Scientist: How does an antibody grip a mostly helical surface where positive and negative side chains sit together, with a few nonpolar spots between them? That is the problem on the phage gp6-like head-tail connector protein.

The target sequence is: MSDLLEDVSNFLDITWDMDIRERKKLSGIVERGKAYLEGKIGFCDFESETQEKELLLNYCMYARAGQVDEFIQNYKSEIISLQMRSFRRKAGGCDAKT

The starting antibody Fv is: VH: EVQLEQSGAELMKPGASVKISCKATGYNYELKISEWIKQRPGHSLEWIGEIDIKSGQAYYNEKVKGKVTFTADASSNTAYMQLSSLTSEDSAVYYCARYYDSSEYWGQGTTLTVSS VL: DIELTQSPATLSVTPGDSVSLSCRASQSVEDDLHWYQQKSHESPRLLIKYASILSSGIPSRFSGSGSGTDFTLSINSVETEDFGVYFCQQEDDSSDTFGGGTKLDIK

Structure prediction before any mutation:
Amino acid sequence: MSDLLEDVSNFLDITWDMDIRERKKLSGIVERGKAYLEGKIGFCDFESETQEKELLLNYCMYARAGQVDEFIQNYKSEIISLQMRSFRRKAGGCDAKT
Amino acid sequence: EVQLEQSGAELMKPGASVKISCKATGYNYELKISEWIKQRPGHSLEWIGEIDIKSGQAYYNEKVKGKVTFTADASSNTAYMQLSSLTSEDSAVYYCARYYDSSEYWGQGTTLTVSS
Amino acid sequence: DIELTQSPATLSVTPGDSVSLSCRASQSVEDDLHWYQQKSHESPRLLIKYASILSSGIPSRFSGSGSGTDFTLSINSVETEDFGVYFCQQEDDSSDTFGGGTKLDIK
């Protein structure tokens, strides 16, 4: 069973037991990251080891440092690549949509 | 399906203490944080505080310091809120809520009436 | 502490109307602002989290906008099931605060 918040915590090297407020703050960063990426890309799989999960982990790292604008700038090409994946699914998925 | 079952309504005298329970069922994954919210008739919602069910760590609204104590029993997935030194200002509906994986679950509410 | 002021206190509409509800914070809360719906004799239900993120299972006719101090909940084409009271909520490092609520009534 994958716990996304635990995966983010591990990626950020959080080795201590977070208190309730620390956990809620990190959870909020994760929720904002998911919404941002879903808004840009469409469907995202954050449970498997996907490119969009990698983006989410990095989003959380930048967001925790107050640098979401820098994330957007630094990962623009990766986001475009995933947007193009979603476009290809939509364009080539007419027979798969049934 | 996750369900939060709160203990039943309470009618209490001023000065007494009461303990309200909130048990989570219908899901085999632990809901870690229990939130507690007060709503007096005709008033808005008031956050009381929260407890981590597993660790027992609790965090309280400063306005309820000394009035409220949270406890939990992780093995039964149950959170408890005790209110002491009851006054008429404690008459309200009390809700528990739990948050997991983008979803928020609420109990049905427990009505507390404090009267002479 | 941060105060949340909701307006109007009551809003009367006919099903099919589109409405906007306001929440104003006494100081910036960035986007840590959430919206709840409470129908008569029911527990609150989370509609919108972090100003604009639609909660799971909530119809797309609900949307949220704003940041800082001014926030709006919008309902496009109100349905009969939408009548009730709407609360905004903010979280900070030490406590949570709810607004006074906006009652959405049928005209």
């Amino acid at each position: 069973m994958s716990d996304l918040l635990e995966d983010v915590s591990n990626f950020l090297d959080i080795t201590w037991d977070m208190d309730i407020r620390e956990r809620k703050k990190l959870s909020g960063i994760v929720e904002r990251g998911k919404a941002y990426l879903e808004g840009k890309i469409g469907f995202c799989d954050f449970e498997s080891e996907t490119q969009e999960k990698e983006l989410l982990l990095n989003y959380c790292m930048y967001a925790r440092a107050g640098q979401v604008d820098e994330f957007i700038q630094n990962y623009k090409s990766e986001i475009i690549s995933l947007q193009m994946r979603s476009f290809r699914r939509k364009a080539g998925g007419c027979d798969a949509k049934t | 399906e996750v369900q939060l079952e709160q203990s039943g309504a309470e009618l209490m005298k001023p000065g007494a203490s009461v303990k309200i329970s909130c048990k989570a069922t219908g899901y085999n994954y632990e809901l870690k944080i229990s939130e507690w919210i007060k709503q007096r008739p005709g008033h808005s919602l008031e956050w009381i505080g929260e407890i981590d069910i597993k660790s027992g760590q609790a965090y309280y609204n400063e306005k309820v310091k000394g009035k409220v104590t949270f406890t939990a029993d992780a093995s039964s997935n149950t959170a408890y809120m005790q209110l002491s030194s009851l006054t008429s200002e404690d008459s309200a509906v009390y809700y528990c809520a739990r948050y997991y994986d983008s979803s928020e679950y609420w109990g049905q509410g427990t009505t507390l009436t404090v009267s002479s | 502490d941060i105060e949340l002021t909701q307006s109007p206190a009551t809003l009367s509409v006919t099903p099919g109307d589109s409405v906007s509800l306001s929440c104003r914070a006494s100081q910036s809360v960035e986007d840590d602002l959430h919206w709840y719906q409470q129908k008569s004799h029911e527990s609150p239900r989370l509609l919108i989290k972090y100003a604009s993120i639609l909660s799971s299972g909530i119809p797309s006719r609900f949307s949220g906008s704003g940041s800082g101090t001014d926030f709006t909940l919008s309902i496009n084409s109100v349905e009969t099931e939408d009548f009730g009271v709407y609360f905004c909520q903010q979280e900070d490092d030490s406590s949570d605060t709810f607004g006074g609520g906006t009652k959405l009534d049928i005209k």

Colleague: It has to pair charges while covering the nonpolar spots. All structures and changes in binding here are predicted, not measured. HC and LC mark the antibody's heavy and light chains, each numbered sequentially; residues without a chain label are the target's.

Initially, HC E35, HC E50, LC E91 and LC D96 form salt bridges around target R21 and K24, beside a cluster packed against I20. LC D31 and LC D32 pair with R32, and LC Y50 lies across G28, E31 and R32. Each round is compared with the parent, the best design so far.

Scientist: What happens with HC D52V, LC D31T and LC I53M?

Colleague: A large predicted loss. In the parent, HC D52 rests against I20, LC D31 pairs with R32, and LC I53 covers A35. Removing two acids may weaken attraction to this basic patch, but the variant has no reliable docking position, so blame cannot be assigned.

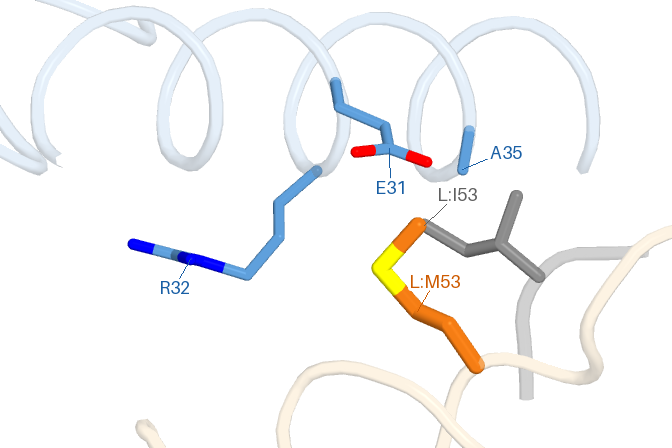
LC I53M near target E31, R32 and A35, with the old side chain gray, the new one orange and target residues blue. In every panel, a dashed line is a polar contact in that particular model; the text goes by what most predictions agree on, which may be fewer bonds.

Scientist: And HC Y29F, HC S102N and LC S95W?

Colleague: They are predicted to be harmless, and the parent stays. HC S102, in CDR-H3, hydrogen-bonds to E31, whereas asparagine only brushes it. HC 29 stays clear of the target, and LC 95 merely grazes R21, even as tryptophan. HC D52 trades its I20 contact for a salt bridge to R23, which may offset the lost bond.

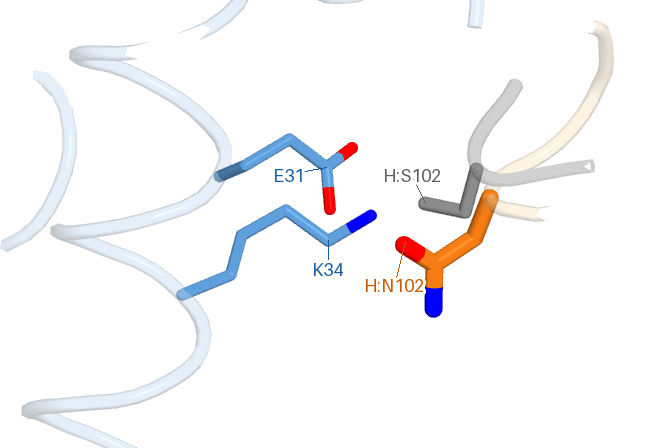
HC S102N with target E31 and K34.

Scientist: What about HC E30H with LC S95Q?

Colleague: The calculation favors them, and both are carried forward. HC E30, in CDR-H1, had no lasting contact; histidine lies against target D3 and hydrogen-bonds to it. A donor plausibly suits that acid better than another acid does. LC Q95 still only grazes R21, and LC E91 loses its bridge to K24. Histidine offers the clearer explanation, though it is not tested alone.

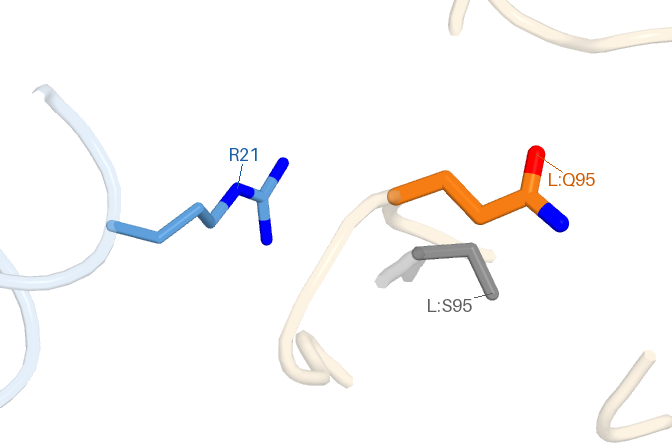
LC S95Q beside target R21.

Scientist: How do HC Y27K, LC Y50G and LC E91R fare?

Colleague: They are far inferior by the score, with no dependable complex. Glycine removes the CDR-L2 ring covering G28, E31 and R32, while LC R91 puts positive charge near R21 and K24. Either could be costly. HC Y27 had no regular contact to lose.

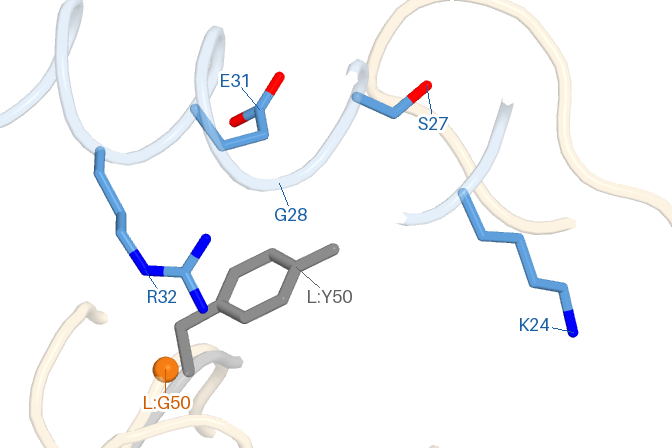
LC Y50G laid onto the parent's pose, with target G28, E31 and R32.

Scientist: Suppose we take HC K32R and HC D101S.

Colleague: That is a predicted gain, giving a new parent. HC D101 sat close to target E31, acid against acid; serine replaces that repulsion with a hydrogen bond, while HC S102 gives up its own. HC K32 had no stable partner, but arginine bridges to D17 and lies along R23, despite their like charges. Both swaps could contribute.

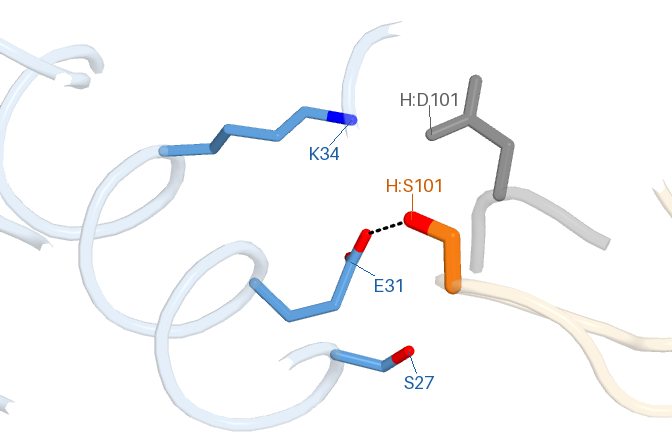
HC D101S among target S27, E31 and K34.

Scientist: What do the aromatic swaps HC E50W and LC I53Y do?

Colleague: They are predicted to be very harmful. HC E50, in CDR-H2, touches I20 and bridges to both R21 and K24. Tryptophan cannot pair those charges, and tyrosine may crowd the spot where LC I53 meets A35. These are inferences, since the variant finds no convincing fit.

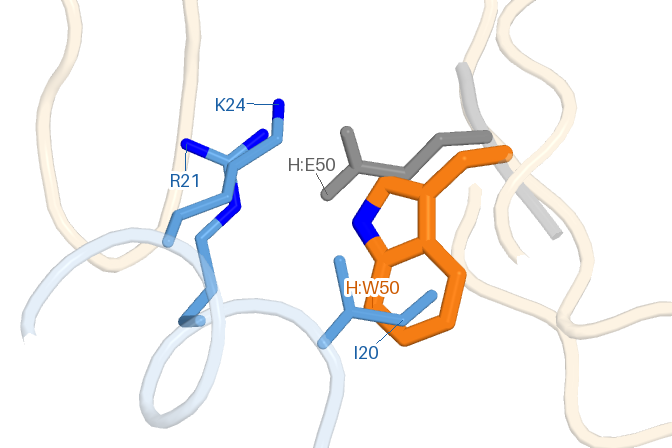
HC E50W laid onto the parent's pose, with target I20, R21 and K24.

Scientist: And adding positive charge with HC D52K and HC S101R?

Colleague: The calculation strongly disfavors it. In this parent, HC D52 contacts I20 and pairs with R23, which lysine would probably repel. Arginine might seem a natural partner for E31, but could be too bulky where HC S101 makes its hydrogen bond. No trustworthy structure emerges to settle it.

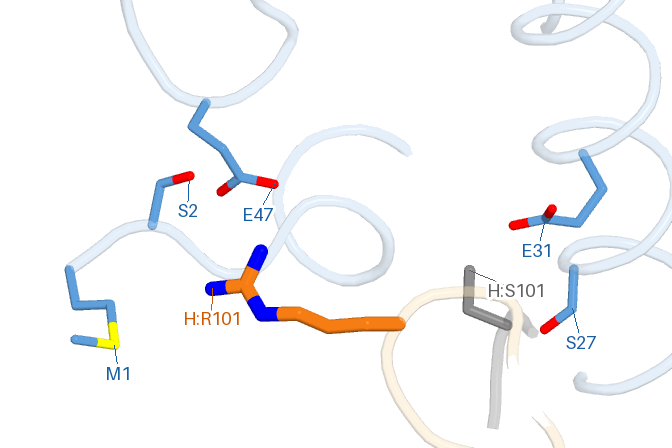
HC S101R laid onto the parent's pose, with target S27, E31 and E47.

Scientist: What comes of HC Y29R and HC Y59T?

Colleague: The score is about level, so neither is kept. HC Y59 hydrogen-bonds to D19 and leans on I20 and R21; the shorter threonine loses all that. HC 29 loses a faint touch on M1. The contacts do not explain why this costs so little.

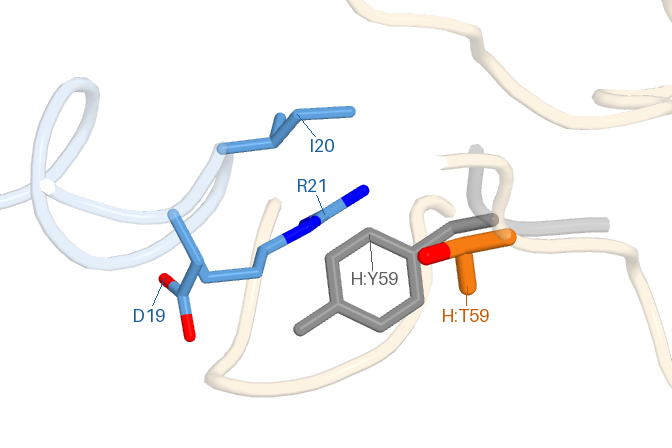
HC Y59T with target D19, I20 and R21.

Scientist: How about HC E35D with LC Y50G?

Colleague: The predicted loss is large, and the docking becomes uncertain. Aspartate keeps HC E35's charge but is one carbon shorter, so it may not reach K24. Glycine again strips away the ring over G28, E31 and R32. Two failures sharing LC Y50G cast suspicion on it without isolating it.

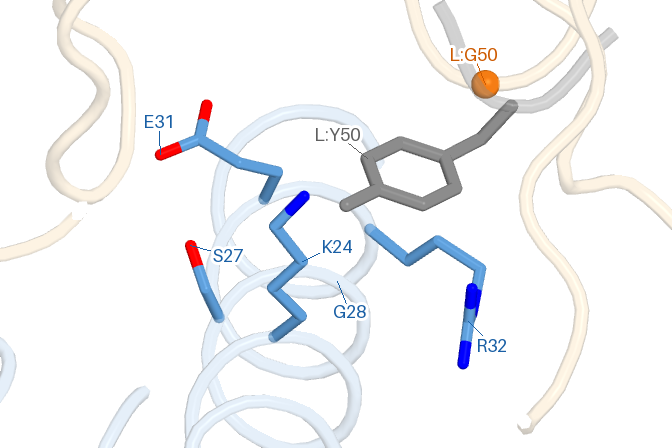
LC Y50G with target G28, E31 and R32.

Scientist: What follows from LC D31G, LC E91T and LC S94A?

Colleague: Together they are predicted to be harmless, leaving the parent in place. LC 31 loses its salt bridge to R32, and LC 91 its slight contact with R21 and K24. LC A94 now nestles against R21, though backbone hydrogen bonds from LC D92 and LC Q95 to that arginine disappear. Apparently neither replaced acid is indispensable.

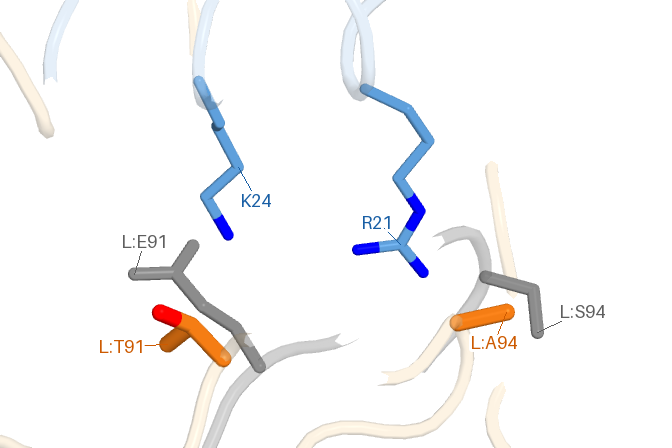
LC S94A and LC E91T near target R21 and K24.

Scientist: And LC V29I, LC D32N and LC D92G?

Colleague: This variant is superior by the score and becomes the parent. In CDR-L1, LC N32 holds R32 by a hydrogen bond instead of a salt bridge. In CDR-L3, LC G92 keeps the backbone bond to R21, which needs no side chain, while LC Q95 loses its own. LC 29 remains off the interface. The contacts do not explain the gain; perhaps fewer clustered acids cost less to pull out of water.

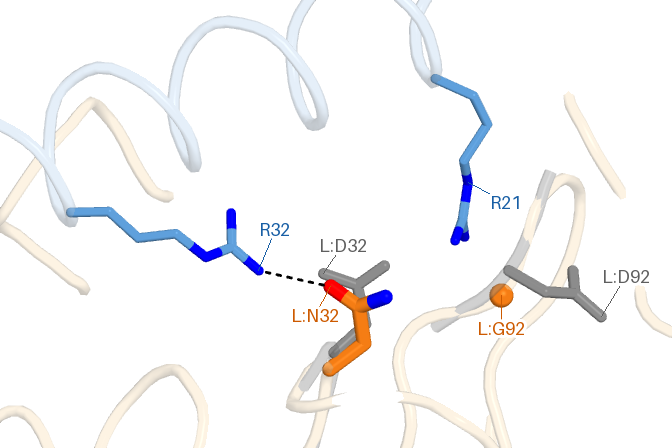
LC D32N and LC D92G with target R21 and R32.

Scientist: What about HC I51V, HC Q57N and HC S101N?

Colleague: The calculation is indifferent, and they are dropped. HC N57, like glutamine, contacts D19 and I20 and hydrogen-bonds to the I20 backbone, so the shorter amide seems sufficient. HC 51 skims I20 either way. HC N101 exchanges the E31 hydrogen bond for glancing contacts, suggesting that bond is optional.

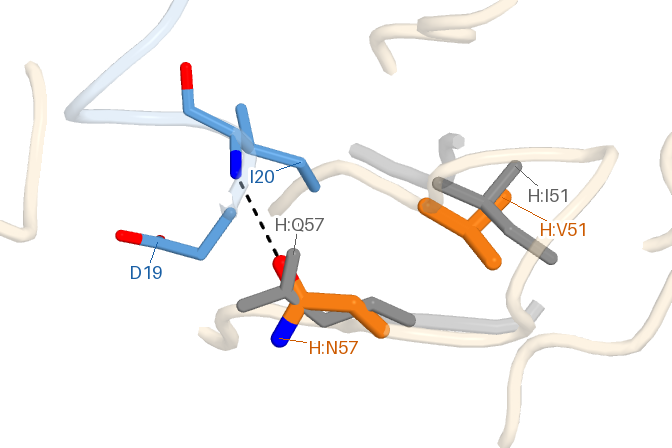
HC Q57N and HC I51V near target D19 and I20.

Scientist: How do HC Y100A, HC S101K and LC Y50R turn out?

Colleague: They bring a large predicted loss. HC Y100 lies on L5 and hydrogen-bonds to its backbone and to D3; alanine does none of this. HC K101 only brushes E31, forming no salt bridge. LC R50 still touches G28 but puts positive charge beside R32, which loses its contacts with LC N32 and LC I53. Each swap could share the blame.

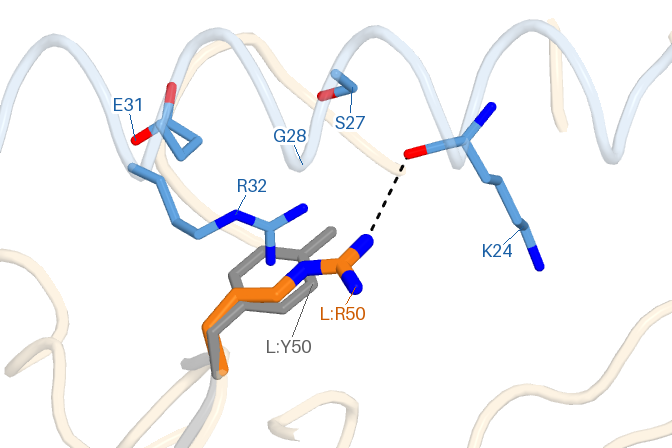
LC Y50R with target G28, E31 and R32.

Scientist: And HC Q57L with LC D31K?

Colleague: The pair is inferior by the score. HC L57 still touches D19 but loses I20, having no amide to bond to its backbone. LC K31 abandons the R32 bridge, and LC N32 and LC Y50 lose R32 too, while HC I33 leaves K24. Since LC D31G was tolerated, the added positive charge or the missing amide seems likelier to matter than the bridge.

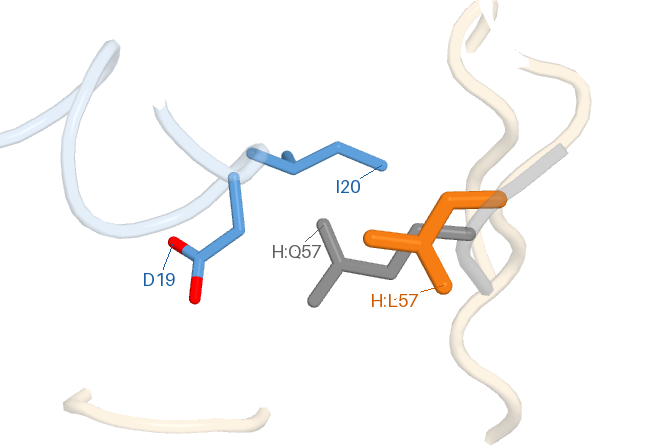
HC Q57L beside target D19 and I20.

Scientist: What do HC S34N and HC E104P change?

Colleague: Little; they are predicted to be harmless and are not retained. Neither position consistently meets the target, before or after. Against R32, LC D31 gains packing as LC I53 loses it.

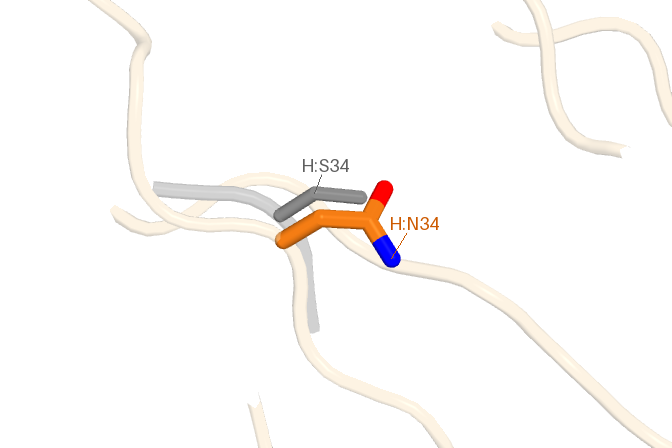
HC S34N, with no target residue close enough to be drawn.

Scientist: What about HC Y99E, HC S102D and LC S94G?

Colleague: There is no clear predicted gain or loss, so the parent stands. HC 99 trades ring packing on K24 for a salt bridge. HC 102, which had only grazed E31, now contacts it, adds a backbone hydrogen bond and pairs with K34, but brings like charges together. These effects may cancel. LC 94 still skims R21.

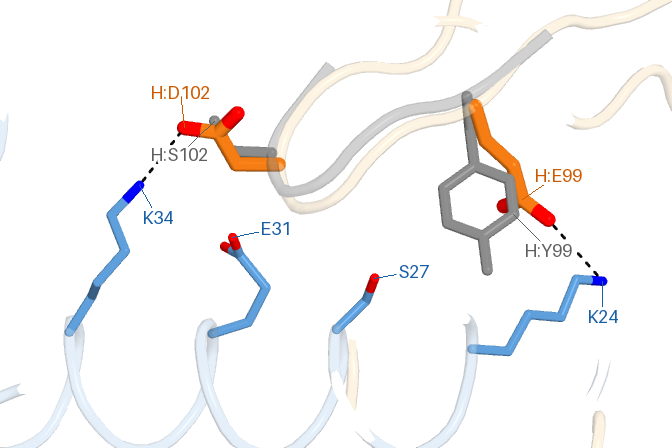
HC S102D and HC Y99E with target K24, E31 and K34.

Scientist: Which design comes out best overall?

Colleague: The one carrying HC E30H, HC K32R, HC D101S, LC V29I, LC D32N, LC D92G and LC S95Q. It is far superior to the start by the score, with a confidently modelled interface.

Its sequence is: VH: EVQLEQSGAELMKPGASVKISCKATGYNYHLRISEWIKQRPGHSLEWIGEIDIKSGQAYYNEKVKGKVTFTADASSNTAYMQLSSLTSEDSAVYYCARYYSSSEYWGQGTTLTVSS VL: DIELTQSPATLSVTPGDSVSLSCRASQSIEDNLHWYQQKSHESPRLLIKYASILSSGIPSRFSGSGSGTDFTLSINSVETEDFGVYFCQQEGDSQDTFGGGTKLDIK

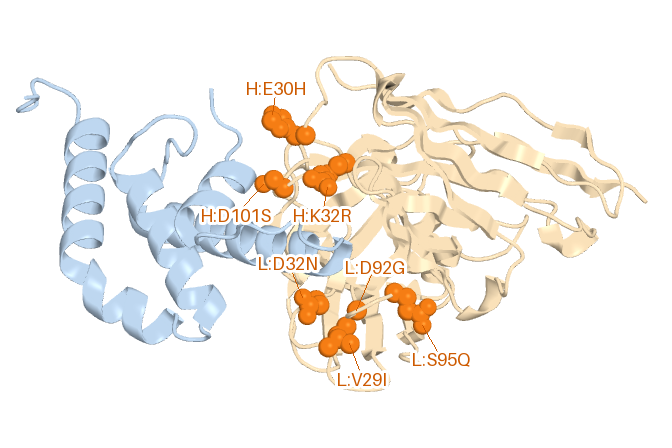
The final complex, with the target pale blue, the binder pale orange and side chains that differ from the start as orange spheres.

Scientist: So what does this target want from a binder?

Colleague: The predictions favor acids at HC E35, HC E50 and LC D96 to meet R21 and K24, with HC I33, HC D52 and an amide at HC 57 around I20. They favor LC Y50 across the helix, LC I53 by A35, and HC Y100 on L5. The target's acids suit HC H30 at D3, HC R32 at D17, and a small, neutral, polar HC 101 beside LC K49 at E31. Not every basic residue needs more acid: neutral LC N32 and LC G92 serve R32 and R21.

Avoid positive side chains facing the basic patch, long basic ones at HC 101, and removing either of those tyrosines. Because the swaps always come in groups, each preference remains an inference.